Interviewer: The target is a DUF2267 domain-containing protein from Actinomycetes.

Target sequence: MNEIVELIRRRACLAESRDAERAAHAVLRTLSERISPEAAASLAVQLPAGLADDLRPGGGRGERFELEDFVGRIAHRADLTDPEAVHRAGVVLAVLGRETVQVADEVWDVLPEPLRHLVAARAA

Starting minibinder: MSESLEELIEKFKKEFIFEAIILLEVIEKRLEESGGSEEEIEKSIEEIEEFVELKLRQLKQELEEHNA

Designer: All structures and outcomes here are model predictions, not laboratory measurements.

Interviewer: The starting design is our template. How does E15R/R30L fare, given that binder E15 forms a salt bridge with target R122, and binder R30 with target D82?

Designer: It is computed to be strongly unfavorable, with no reliable binding pose. Both charge pairs are removed and arginine would face arginine, which probably explains the result.

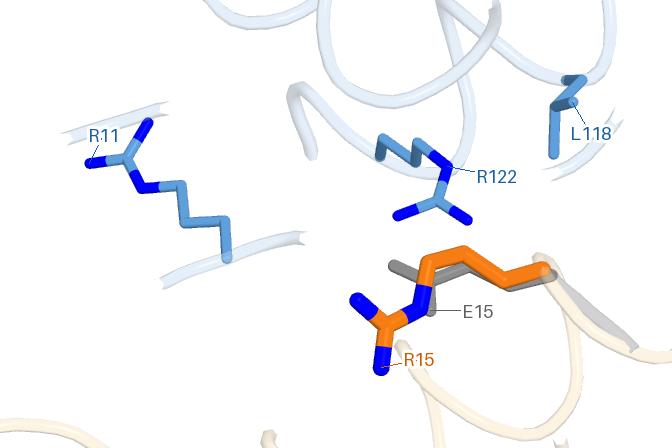
E15R laid onto the template's pose near target L118 and R122, with old side chains gray, new ones orange and target residues blue. Throughout, dashed lines are the polar contacts of just the one model drawn; the discussion ignores those that don't recur across predictions.

Interviewer: And F18N/E19I? Binder F18 rests on target H117, L118 and A121, while E19 contacts target V86, H87 and L118 and pairs with R122.

Designer: This candidate is also computed to be highly unfavorable, and its placement is uncertain. Losing the aromatic ring, the acid or both could be responsible.

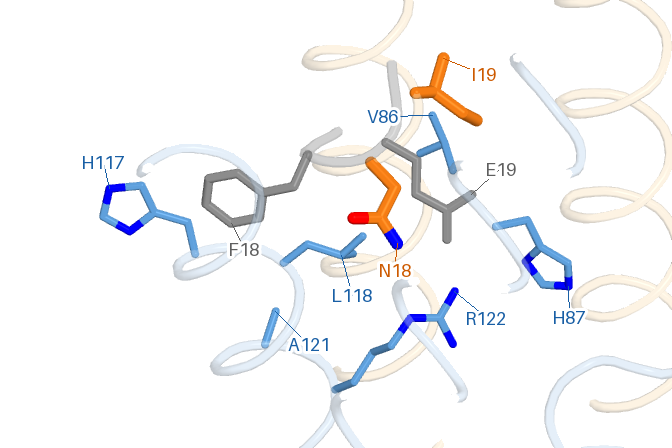
F18N/E19I laid onto the template's pose near target V86, H87, H117, L118, A121 and R122.

Interviewer: What about L54M/Q58F? Binder L54 lies against target P83 and E84, and Q58 grazes target C13 and H87.

Designer: The pair is computed to be favorable and becomes the template. M54 contacts target P83 and H87, and F58 settles against C13 and H87. Fuller packing around the histidine may help, though neither mutation can be credited alone.

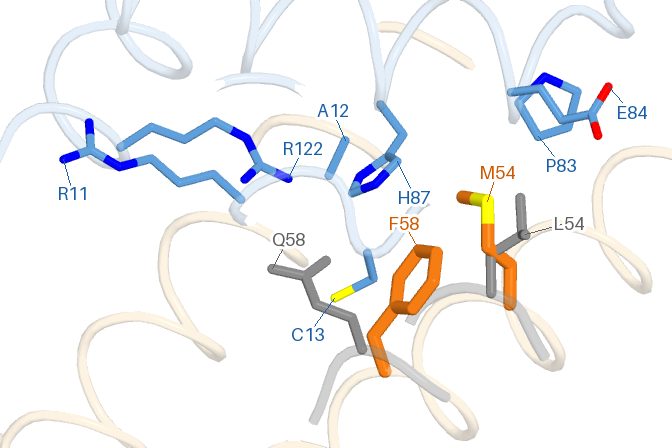
L54M/Q58F beside target C13, P83, E84 and H87.

Interviewer: Binder K14 only brushes target A121. What does K14R do?

Designer: It is computed to be neutral, so the template stays. Arginine skims target A121 and A124, apparently too peripheral to matter.

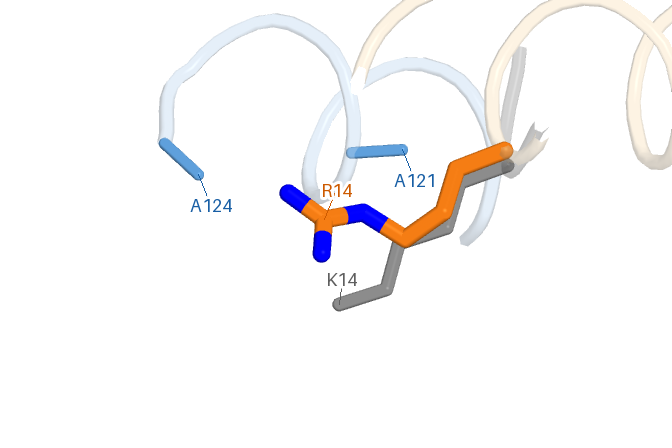
K14R near target A121 and A124.

Interviewer: And I22L? Binder I22 sits among target L67, V86, P114, L115 and L118.

Designer: That mutation is computed to be very unfavorable. Leucine loses target L118 but keeps the rest. It matches isoleucine in size but branches farther from the backbone, so shape probably matters in this hydrophobic patch.

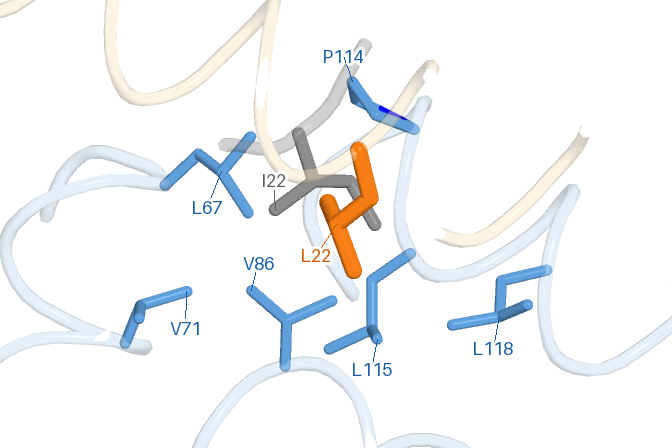
I22L among target L67, V86, P114, L115 and L118.

Interviewer: How about V26I/F58Q? Binder V26 touches target E68 and V71, and F58 touches target C13 and H87.

Designer: The computed effect is negligible, and neither is kept. I26 adds target L67, while Q58 retains both partners and hydrogen-bonds to H87. Phenylalanine may be dispensable, or the mutations may offset each other.

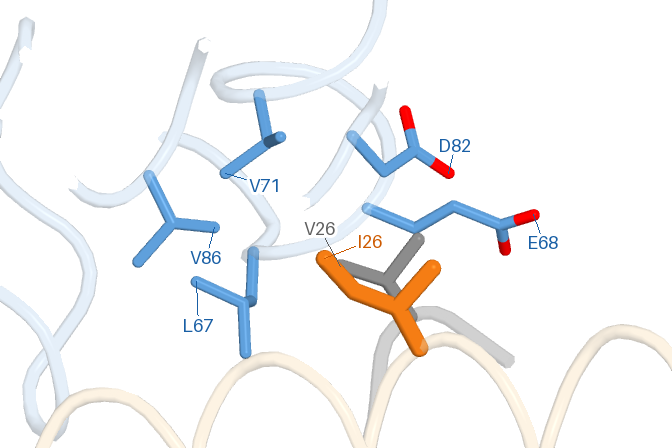
V26I near target L67, E68 and V71.

Interviewer: Consider M1N/E33K. Binder M1 has no stable target contact, and E33 sits near target E68, another acid.

Designer: This candidate is computed to be favorable, and both mutations enter the template. K33 forms a salt bridge with target E68, while N1 makes no lasting contact. Turning repulsion into attraction is the likely reason, although E33K is not tested alone. Binder E19 also gains a hydrogen bond to target H87.

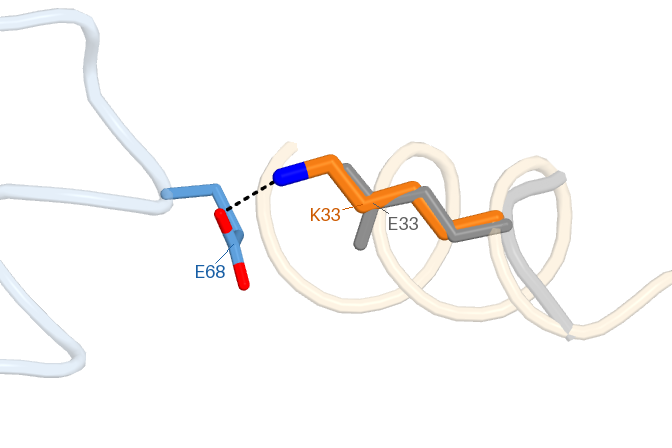
E33K beside target E68.

Interviewer: What happens with L23W/V26H? Binder L23 lies on target D82 and P83, and V26 now meets target L67, E68 and V71.

Designer: The combination is computed to be strongly unfavorable and yields no trustworthy pose. Bulky rings may not fit where smaller aliphatic side chains sit, and histidine adds polarity.

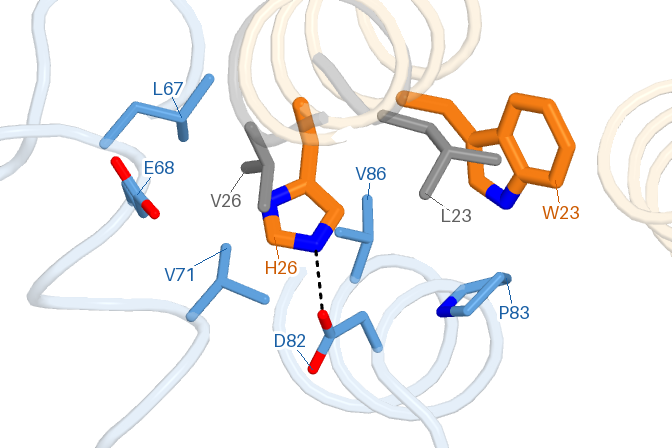
L23W/V26H near target L67, E68, V71, D82 and P83.

Interviewer: And R30E/E47D? Binder R30 now pairs with target E68 and D82, while E47 contacts target P83 and the like-charged D82.

Designer: These are computed to be highly unfavorable together, with no dependable placement. An acid at 30 would face target acids, a plausible cause, though E47D may contribute.

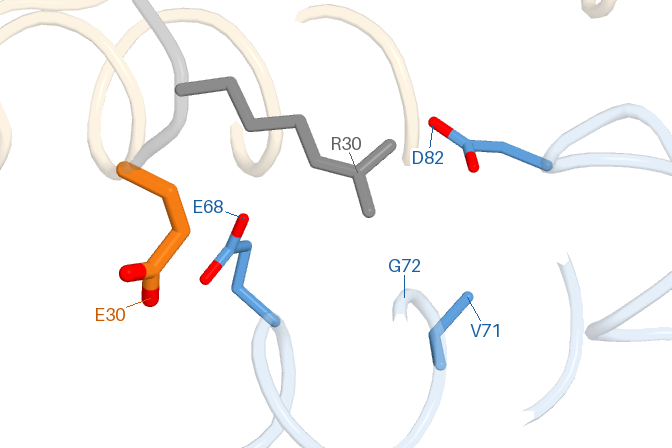
R30E laid onto the template's pose near target E68 and D82.

Interviewer: What of E19V/F58Y? Binder E19 engages target V86, H87, L118 and R122, and F58 rests on target C13 and H87.

Designer: Again the candidate is computed to be very unfavorable, and the pose is unresolved. Valine can form neither the hydrogen bond nor the salt bridge, making it the likelier cause, but tyrosine's share is unknown.

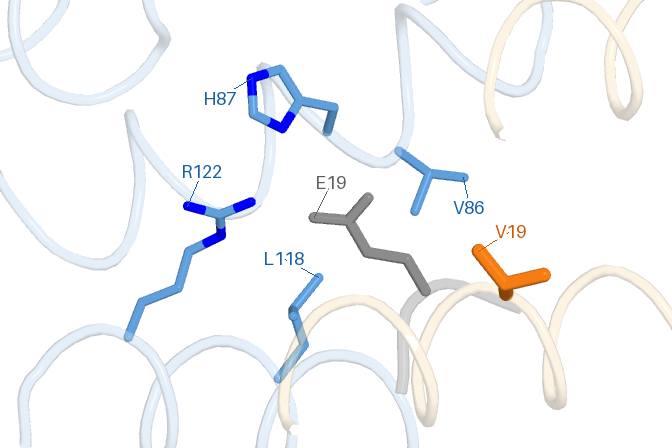
E19V laid onto the template's pose near target V86, H87, L118 and R122.

Interviewer: And E19S/E50R? Besides that same E19, it replaces binder E50, which hydrogen-bonds to target T81, touches P83 and lies near the acidic E84.

Designer: The result is computed to be strongly unfavorable. S19 only grazes target V86 and L118, and R50 makes no stable contact. Serine seems too short to stand in for glutamate, though both positions lose interactions.

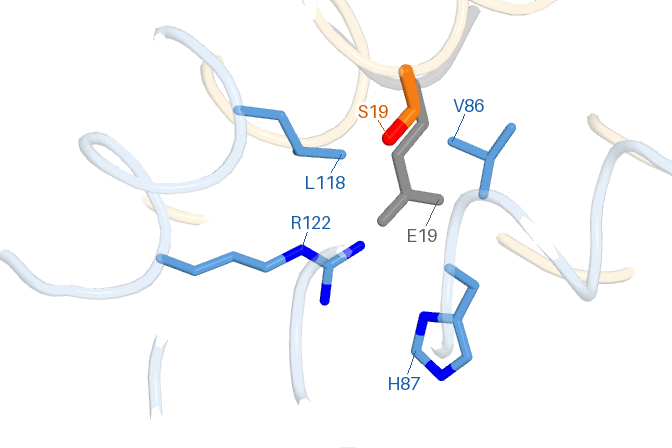
E19S near target V86, H87, L118 and R122.

Interviewer: What does I22V do? The binder's isoleucine contacts target L67, V86, P114, L115 and L118.

Designer: It is computed to be favorable, giving a new template. Valine gives up target L115 but keeps L118, and binder E25 shifts from target L67 to P114. Valine, like isoleucine and unlike leucine, branches at the beta carbon. That shape with less bulk may seat the helix better.

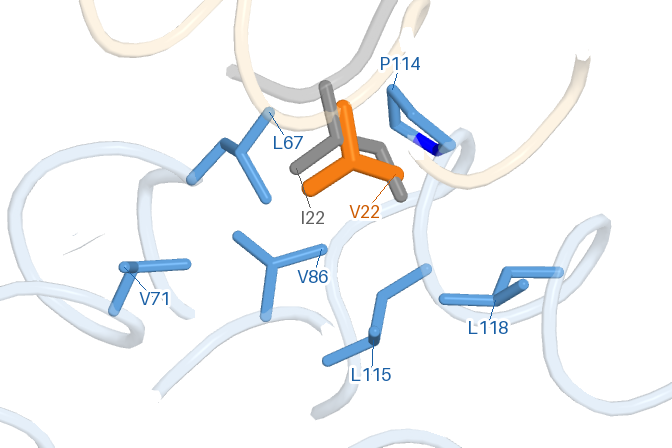
I22V among target L67, V86, P114, L115 and L118.

Interviewer: And E19D? Binder E19 packs against target V86, H87 and L118, with a hydrogen bond to H87 and a salt bridge to R122.

Designer: Shortening it is computed to be unfavorable. Aspartate keeps target V86 and the R122 salt bridge but loses H87 and L118. This suggests that reach matters as well as charge.

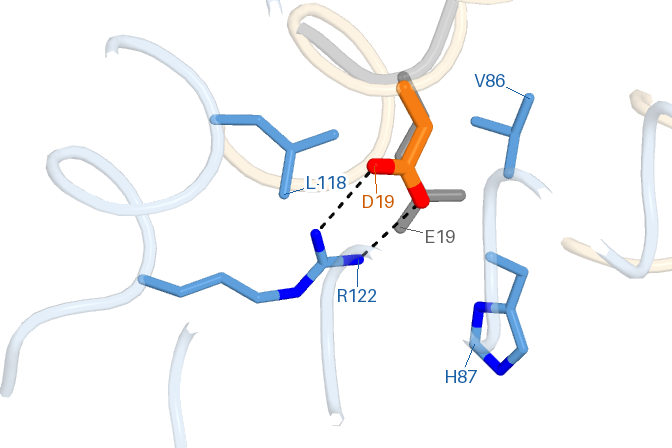
E19D near target V86, H87, L118 and R122.

Interviewer: Binder E62 has only a glancing contact with target C13. What about E62Q?

Designer: It is computed to make no real difference and is not adopted. Glutamine touches target C13 just as lightly, so this charge seems unimportant.

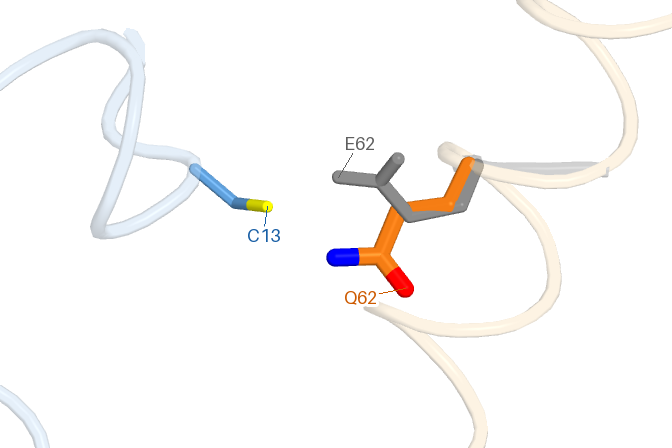
E62Q near target C13.

Interviewer: How does E25G/E50G fare? Binder E25 rests on target P114, and E50 contacts target T81 and P83, close to E84.

Designer: The pair is computed to be neutral, leaving the template unchanged. G25 just brushes target L67, and G50 has no stable contact. Those side chains may add little, or relief from repulsion by target E84 may offset the losses.

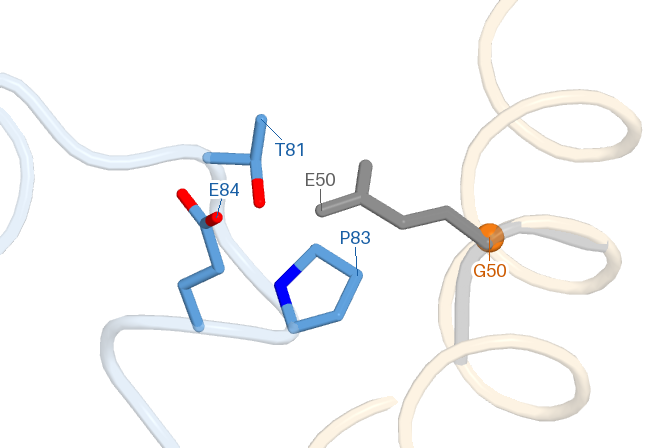
E50G near target T81, P83 and E84.

Interviewer: And E19D/F58L? Binder E19 spans target V86, H87, L118 and R122, while F58 meets target C13 and H87.

Designer: This is computed to be unfavorable. L58 preserves phenylalanine's contacts, while D19 again loses target H87 and L118. E19D alone fares similarly, so it probably accounts for the drop.

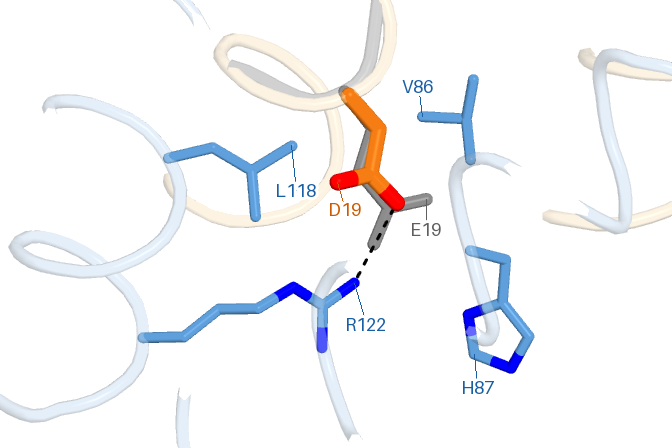
E19D near target V86, H87, L118 and R122.

Interviewer: What about E19Q/V26I, replacing that same glutamate and binder V26, which touches target L67, E68 and V71?

Designer: The candidate is computed to be unfavorable. Q19 keeps target V86 and L118 but loses H87 and R122, and I26 loses L67. Since V26I appears earlier in a neutral pair, the missing charge is the likelier cause.

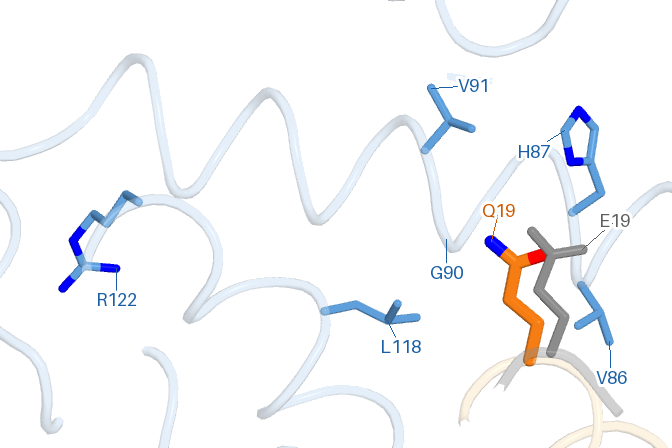
E19Q near target V86, H87, L118 and R122.

Interviewer: Which design is best overall?

Designer: The template carrying M1N/I22V/E33K/L54M/Q58F, which is computed to be far more favorable than the start and has a confidently predicted interface.

Its sequence: NSESLEELIEKFKKEFIFEAIVLLEVIEKRLEKSGGSEEEIEKSIEEIEEFVEMKLRFLKQELEEHNA

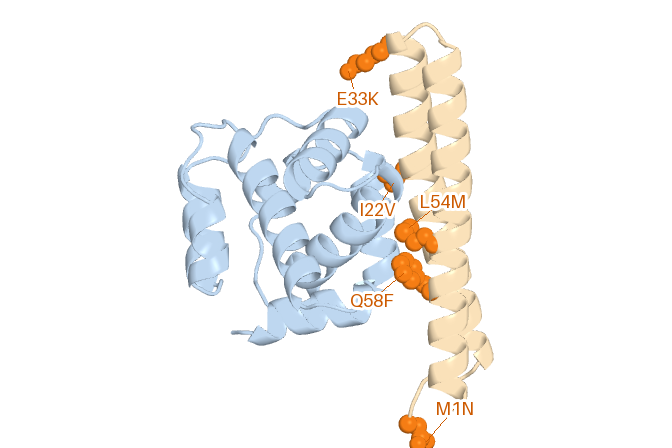
The final complex, with the target pale blue, the binder pale orange and side chains that differ from the start as orange spheres.

Interviewer: What does this target want from a binder?

Designer: The predictions favor glutamate at binder 19, with the length and charge to reach target H87 and R122, and a compact, beta-branched residue at 22, preferably valine, against target L67, V86, P114 and L118.

The other preferences rest on paired mutations, so they are less certain. They include phenylalanine at binder 18 over target H117, L118 and A121, and modest aliphatic side chains at 23 and 26. Complementary charges appear useful: an acid at binder 15 for target R122, and bases at 30 and 33 for target D82 and E68. Methionine at binder 54 and phenylalanine at 58 suit the surface around target H87, though 58 looks tolerant, as do 14 and 62.

The predictions argue against shortening or neutralizing binder E19, leucine at 22, rings at both 23 and 26, and giving 15 or 30 the same charge as its target partner.